Researcher: The target is an acyltransferase from a Phycisphaerae bacterium, possibly just one domain of it: MKCGIRVRVRRSVVIDKPWNVEVDDLVMFGDGAIVNAGEKITIGKRTTISQYAMLITVSGTTESGGKLDVRKEIKIEDDCWVASDAVVLPGSVIEEGVVVGARGCVDGRLPRWKICTGEPAVPRGDRVLYGTT

The starting minibinder is: SASEDELLEFLEDSLDDLREMLEFFDEEDITEPFISMLREVERLLDEIEEDDEEVREIKRELRELMRRIQ

In silico complex, binder last:
Amino acid sequence: MKCGIRVRVRRSVVIDKPWNVEVDDLVMFGDGAIVNAGEKITIGKRTTISQYAMLITVSGTTESGGKLDVRKEIKIEDDCWVASDAVVLPGSVIEEGVVVGARGCVDGRLPRWKICTGEPAVPRGDRVLYGTT
Amino acid sequence: SASEDELLEFLEDSLDDLREMLEFFDEEDITEPFISMLREVERLLDEIEEDDEEVREIKRELRELMRRIQ
């Protein structure tokens, strides 16, 4: 796994195919997070992947249990918070500053500086930048 | 309405998430993102005008977390 400085990864985190994963500075992975990188996953600076969150680049089963490969990259930009038990599906783009609420299911592009929740996760409110006066 | 219950649930979940994350990183490592998230929780709590026990408990948990990182 290519990683920046001060990246924190709990021992219980599972990373499949770490050569497809690139994480920038100060990224944190909480206990039980699953990173399934059949395709490329990039994670920007200061982003947190919280407990038991799942990043999935390859998904799909048919009703018969056959394999239907949806294989698409995941991009998570800077300053995001992907909360506990959230699932990020293939092809998702989580733009800068997004919060994905606990147990949220991300399928698509989430617009910058929004709080997004639900299944599917959709913008519910604006996030305020830290440090504004 | 369900939207107010959903907001309270999001706030409780967010505080639990932040508390668990605090167990594995030093305050020096990732303070800005953590503080930013705490401030978002605080701002959203201020939008709730009710002052019942549930809201008070969430505010107490927020204050405890803010104290631990100071």

How does it sit on the target?

Modeller: The structures and binding effects here all come from computation, not measurement. On the binder's first helix, Phe10 rests against target Val99, Gly101, Ile115 and Thr117, while Asp17, Leu18 and Met21 gather around target Trp81. The second helix runs from target Arg6 and Arg8 to the loop bearing Arg127 and Tyr130.

Researcher: Binder Leu18 touches target Trp81, Pro33 touches target Arg46, and Met37 touches target Val99. Is binding preserved with Leu18Val, Pro33Tyr and Met37Gln together?

Modeller: No, predicted binding is reduced, so the parent sequence stays. No reliable pose emerges, and this design cannot separate the three changes.

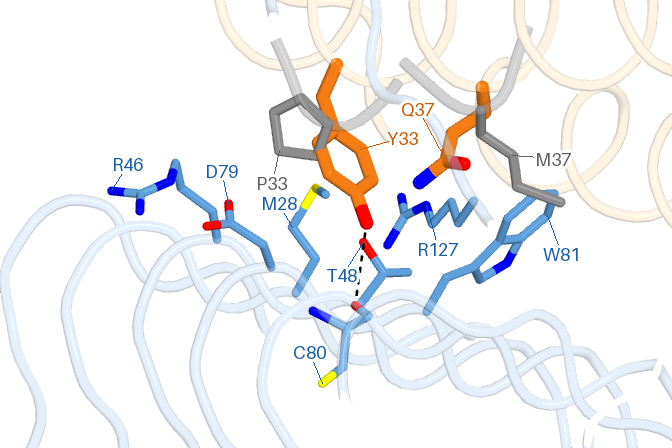
Pro33Tyr and Met37Gln, with old side chains gray, new ones orange, and target residues including Arg46, Thr48 and Trp81 blue. The close-ups each come from a single predicted structure, whose polar contacts are dashed; only those that persist from model to model count as bonds in the text.

Researcher: Good or bad for binding: Met37Gln alone, replacing the methionine against target Val99?

Modeller: Very bad, the prediction says, and it is dropped. The binder cannot be placed with confidence. A polar amide may be a poor substitute for a hydrophobic contact in these surroundings.

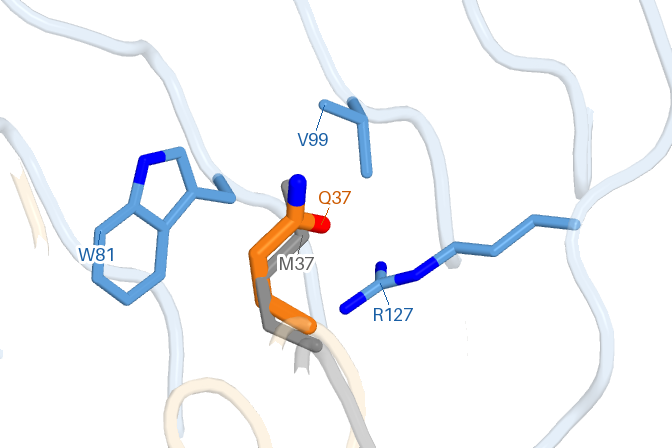
Met37Gln beside target Trp81, Val99 and Arg127.

Researcher: Glu57, on the binder's third helix, has no stable target contact. How does Glu57Asn alter recognition?

Modeller: Predicted recognition is essentially unchanged, and the parent sequence stays. Asparagine finds no steady partner either, which probably explains it.

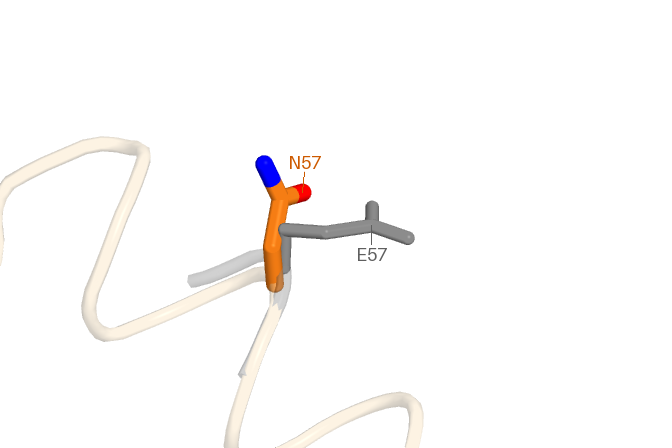
Glu57Asn, with no target residue close enough to draw.

Researcher: Binder Asp13 touches target Ala102 and forms a salt bridge with Arg103. Ser36 hydrogen-bonds to target Arg127, and Leu44 grazes target Ile115. Do Asp13Tyr, Ser36Asp and Leu44Lys reduce binding?

Modeller: Yes, predicted binding falls sharply, and they are discarded. There is no dependable pose. Losing the salt bridge or charging a hydrophobic position could hurt, but neither effect is isolated.

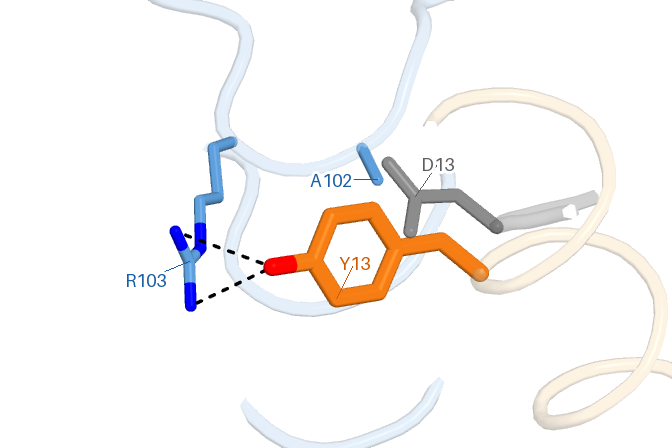
Asp13Tyr beside target Ala102 and Arg103.

Researcher: Binder Glu40 lies against target Arg127 and hydrogen-bonds to the Val128 backbone. Is binding preserved when Glu40Phe joins Met37Gln, at the target Val99 contact, and the remote Glu57Asn?

Modeller: Preserved and greatly improved in the prediction, so all three enter the parent sequence. Phe40 nestles among target Trp81, Val99, Ile115 and Arg127. Gln37 hydrogen-bonds to target Thr48 and meets target Trp81, as does binder Ser14. Since Met37Gln alone hurts and Glu57Asn alone is neutral, I infer cooperation: the ring may cover the hydrophobic patch, leaving glutamine free to serve a polar partner.

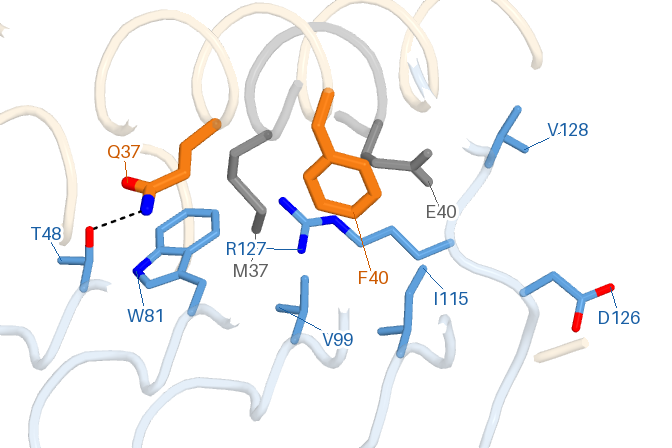
Glu40Phe and Met37Gln among target Thr48, Trp81, Val99, Ile115 and Arg127.

Researcher: Ile30, on the binder's second helix, makes no consistent target contact. Is Ile30Ser good or bad for binding?

Modeller: Bad, as modelled, so isoleucine stays. Serine only brushes target Arg6, Leu26 and Met28. Elsewhere, new salt bridges form, but binder Asp17 loses its hydrogen bond to target Ser84. The binder may shift, though the local contacts don't explain the decline.

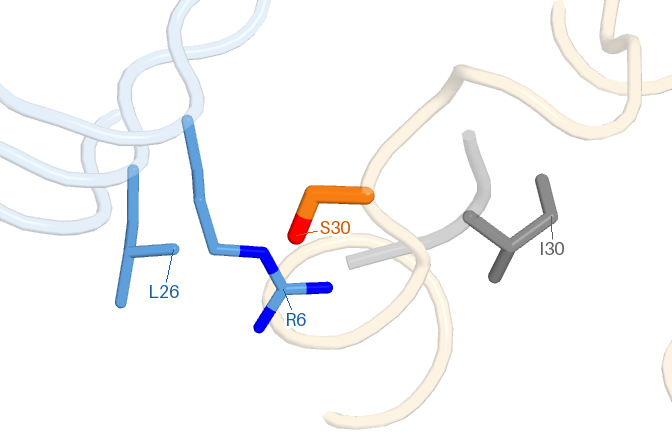
Ile30Ser near target Arg6 and Leu26, with the old binder laid onto the new pose.

Researcher: Glu20, on the binder's first helix, touches and hydrogen-bonds to target Gln51. How does Glu20Ala alter recognition?

Modeller: Computed recognition is about the same, and the change is not adopted. Alanine hardly reaches Gln51, suggesting that the hydrogen bond adds little.

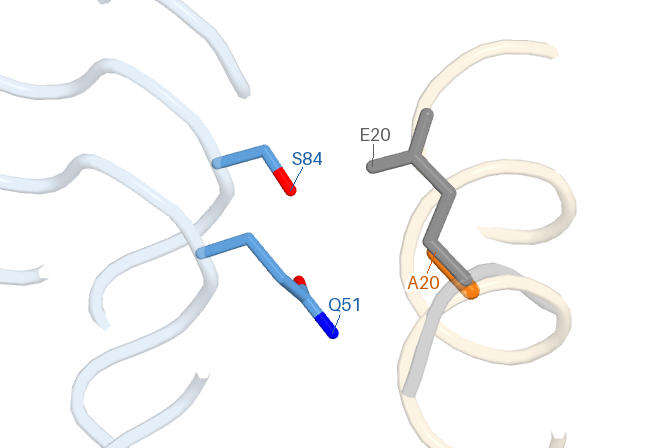
Glu20Ala beside target Gln51 and Ser84.

Researcher: Binder Phe24 contacts target Arg10 and Asp31, with its backbone hydrogen-bonded to that arginine. Pro33 meets target Arg46, and Gln37 engages target Thr48 and Trp81. Do Phe24Glu, Pro33Ile and Gln37Ile reduce binding?

Modeller: Yes, by a large predicted margin, so the parent sequence stands. The pose is uncertain. Glutamate might repel target Asp31, and isoleucine cannot replace glutamine's hydrogen bond, but no single change can take the blame.

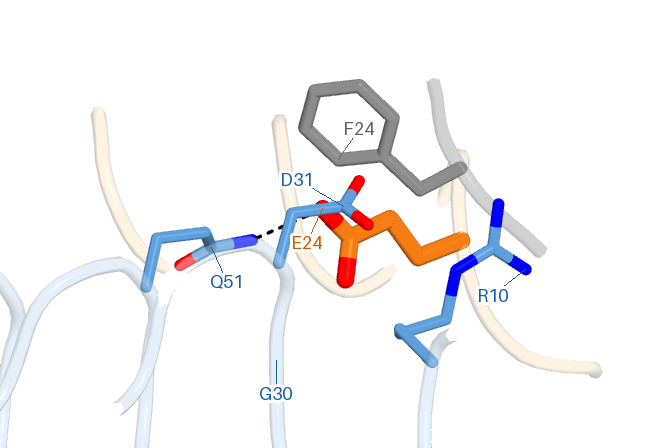
Phe24Glu near target Arg10, Gly30, Asp31 and Gln51.

Researcher: Is binding preserved with Gln37Glu, at the contact with target Thr48 and Trp81?

Modeller: No, it is predicted to be much reduced, and glutamine stays. No trustworthy pose results. Glutamate has nearly the same shape, but its side chain donates no hydrogen bond, and burying its charge is probably costly.

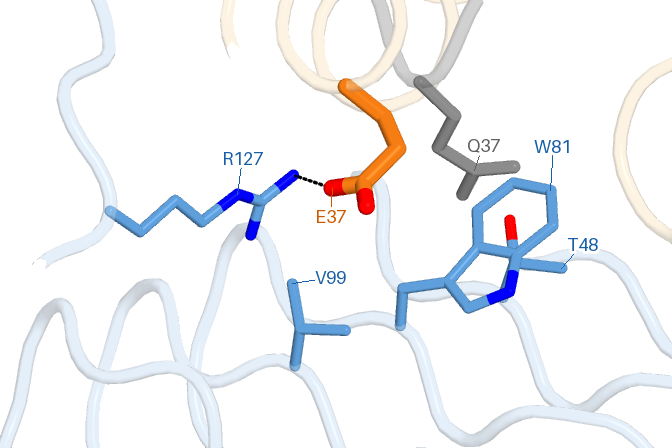
Gln37Glu among target Thr48, Trp81, Val99 and Arg127.

Researcher: Good or bad for binding: Phe24Gln, replacing the ring against target Arg10 and Asp31?

Modeller: Good, by prediction, and it joins the parent sequence. Gln24 keeps those contacts, touches target Gly30, and adds hydrogen bonds to target Gln51 and the Asp31 backbone. A neutral amide seems to suit this polar patch, satisfying groups that a phenyl ring cannot.

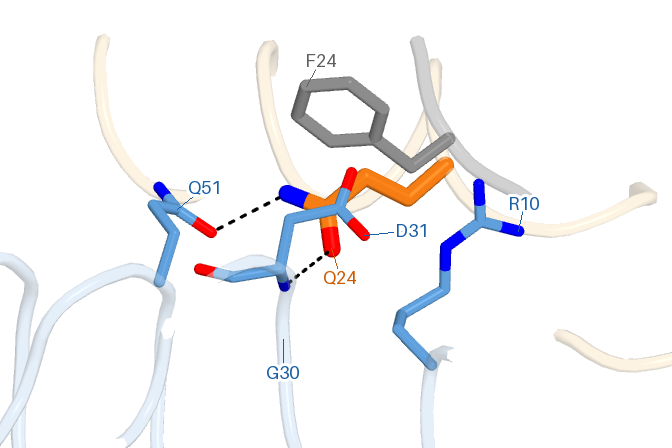
Phe24Gln near target Arg10, Gly30, Asp31 and Gln51.

Researcher: Binder Pro33 rests on target Arg46. How does Pro33Ile alone alter recognition?

Modeller: Predicted recognition improves, and the change is carried forward. Ile33 retains target Arg46 and also reaches Met28. The extra hydrophobic contact probably helps, and removing proline may steady the helix. This suggests that the earlier design containing Pro33Ile suffers from its other changes.

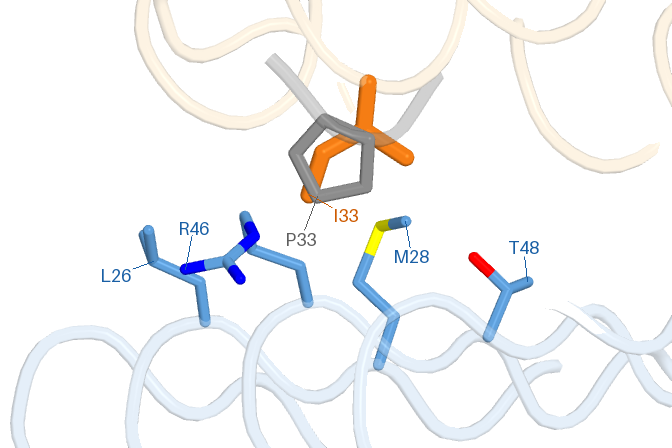
Pro33Ile among target Leu26, Met28, Arg46 and Thr48.

Researcher: Binder Phe40 sits among target Trp81, Val99, Ile115 and Arg127. Does Phe40Asp reduce binding?

Modeller: Yes, computed binding drops steeply, so phenylalanine stays. Asp40 forms a salt bridge with target Arg127 but gives up the hydrophobic contacts. The charge pair apparently cannot make up for them.

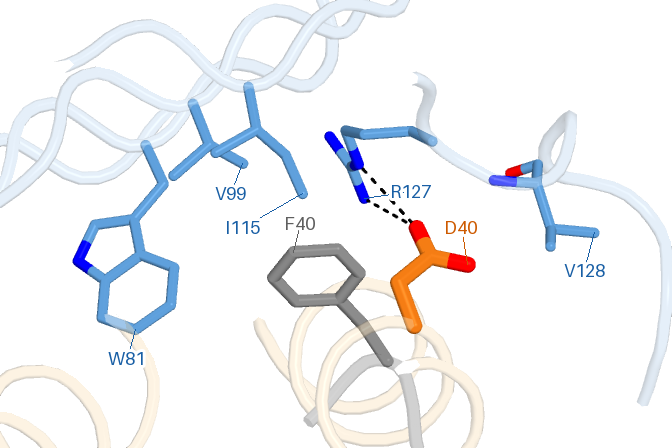
Phe40Asp among target Trp81, Val99, Ile115 and Arg127.

Researcher: Is binding preserved with Phe40Tyr, at that same hydrophobic patch?

Modeller: No, it is greatly reduced in the prediction, and the change is rejected. Tyr40 lies against target Val128 instead of the patch, and binder Gln37 loses its hydrogen bond to target Thr48. The site likely lacks room or a partner for the added hydroxyl, so being aromatic is not enough.

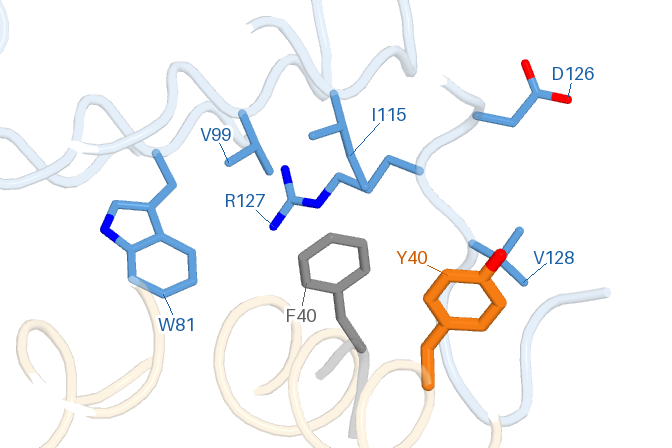
Phe40Tyr among target Trp81, Val99, Ile115, Arg127 and Val128.

Researcher: Binder Glu9 forms a salt bridge with target Arg103, Glu20 touches target Gln51, and Asp51, in a binder loop, has no steady target partner. Good or bad: Glu9Gln, Glu20Ala and Asp51Glu?

Modeller: Neither, as modelled, and none is kept. Gln9 and Ala20 only skim the old partners, and Glu51 still has none. That salt bridge appears dispensable, perhaps because water competes for it.

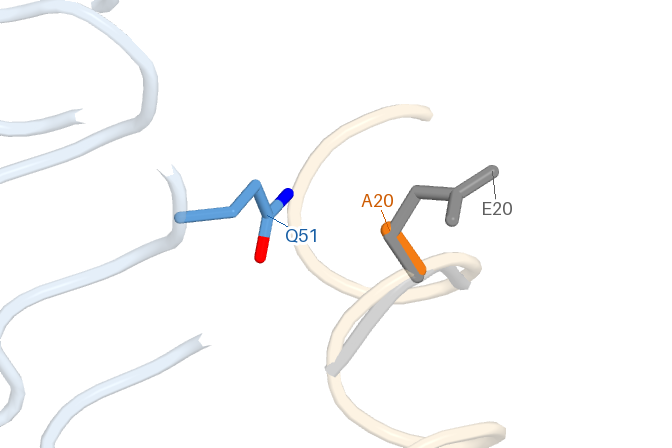
Glu20Ala beside target Gln51.

Researcher: Ile35, on the binder's second helix, lacks a stable target contact. How does Ile35Val alter recognition?

Modeller: Recognition is expected to stay about level, and the parent sequence remains. Valine makes no lasting contact either, so the trimmed carbon probably matters little.

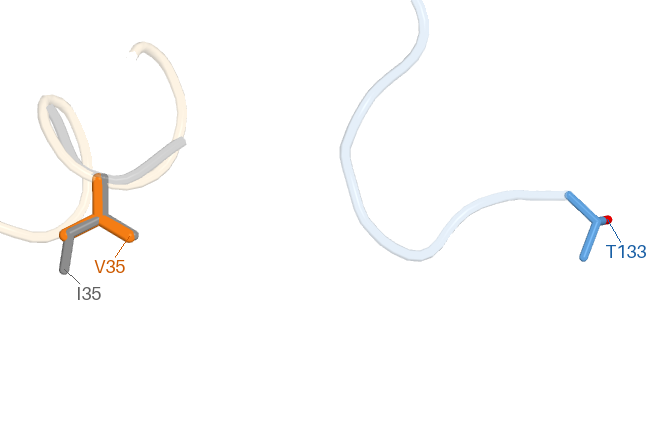
Ile35Val near target Thr133.

Researcher: In the present parent sequence, binder Ile30 touches target Arg8 and Met28. Does Ile30Ser reduce binding here?

Modeller: No, it increases predicted binding and is kept. Ser30 still touches target Met28, binder Asp29 regains a salt bridge with target Arg8, and binder Phe25 reaches target Phe29. The same change hurts before Gln24 and Ile33 are present, so context matters. That salt bridge disappears when Ile33 arrives, and a smaller residue at binder position 30 may make room for it again, a benefit unavailable earlier.

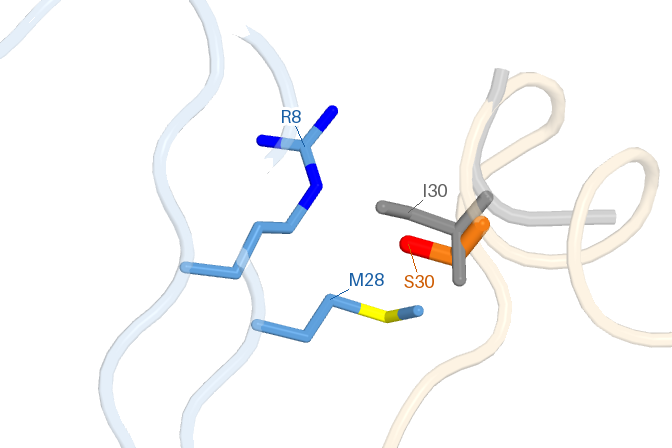
Ile30Ser beside target Arg8 and Met28.

Researcher: Binder Glu20 still leans on target Gln51. Is binding preserved with Glu20Ala in this background?

Modeller: Yes, predicted binding is essentially preserved, and the parent sequence stays. Alanine again makes only glancing contact with Gln51, so the longer side chain seems optional.

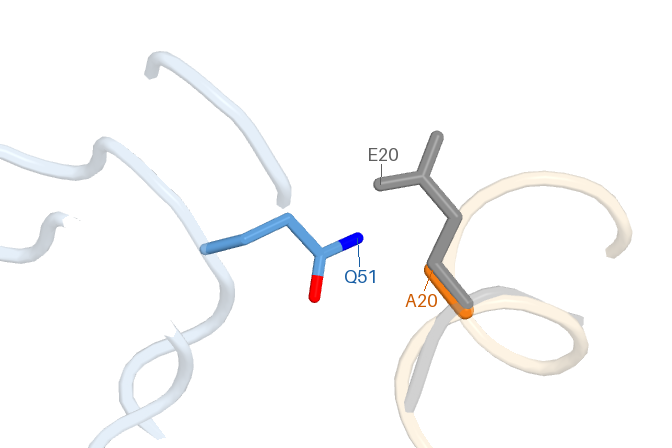
Glu20Ala next to target Gln51.

Researcher: Arg43, on the binder's second helix, lies along target Val128 and Tyr130. Good or bad for binding: Arg43Ser?

Modeller: Neither, by prediction, and it is not adopted. Serine only grazes Val128, which suggests that the arginine's contacts contribute little.

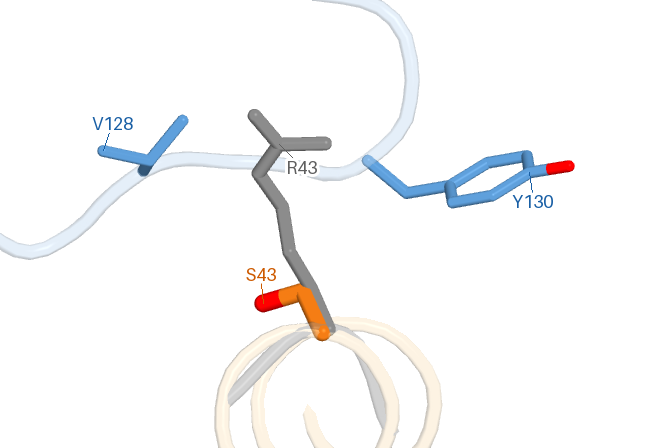
Arg43Ser beside target Val128 and Tyr130.

Researcher: Glu12, on the binder's first helix, has no regular target contact. How does Glu12Gln alter recognition?

Modeller: Modelled recognition is much the same, so glutamate stays. Glutamine doesn't engage the target either, and the charge here is probably unimportant.

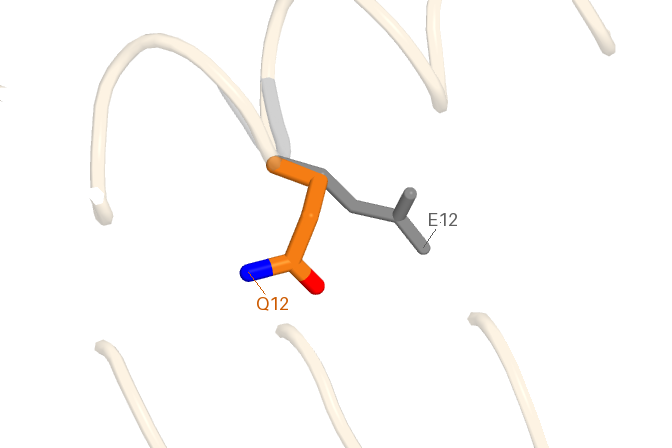
Glu12Gln, with no target residue near enough to draw.

Researcher: Which design is best overall?

Modeller: The one carrying Phe24Gln, Ile30Ser, Pro33Ile, Met37Gln, Glu40Phe and Glu57Asn. It is predicted to bind far better than the start, with a confidently modelled interface.

Its sequence is: SASEDELLEFLEDSLDDLREMLEQFDEEDSTEIFISQLRFVERLLDEIEEDDEEVRNIKRELRELMRRIQ

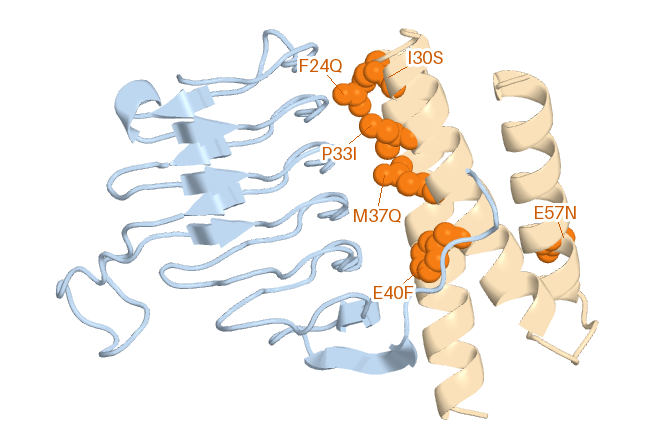
The whole final complex, with the target pale blue, the binder pale orange, and side chains that differ from the start as orange spheres.

Researcher: What does this target want from a binder?

Modeller: The predictions favor phenylalanine at binder position 40, against target Trp81, Val99 and Ile115, paired with glutamine at 37 to hydrogen-bond to target Thr48. They favor another neutral amide at binder position 24, for target Gln51 and the Asp31 backbone, and isoleucine at 33, against target Met28 and Arg46. A small serine at binder position 30 helps only in the design that already has Gln24 and Ile33.

Around these, the modelled interface keeps binder Phe10 on target Val99 and Ile115, Asp17 hydrogen-bonded to target Ser50, Trp81 and Ser84, and Asp13 and Asp29 paired with target arginines, though no design tests these individually. Binder positions 9, 12, 20, 35, 43, 51 and 57 tolerate the changes tried.

The predictions argue against aspartate or tyrosine at binder position 40, glutamate at 37, and glutamine at 37 without Phe40. Near target Trp81, even an added hydroxyl or a swap from amide to acid carries a large predicted cost.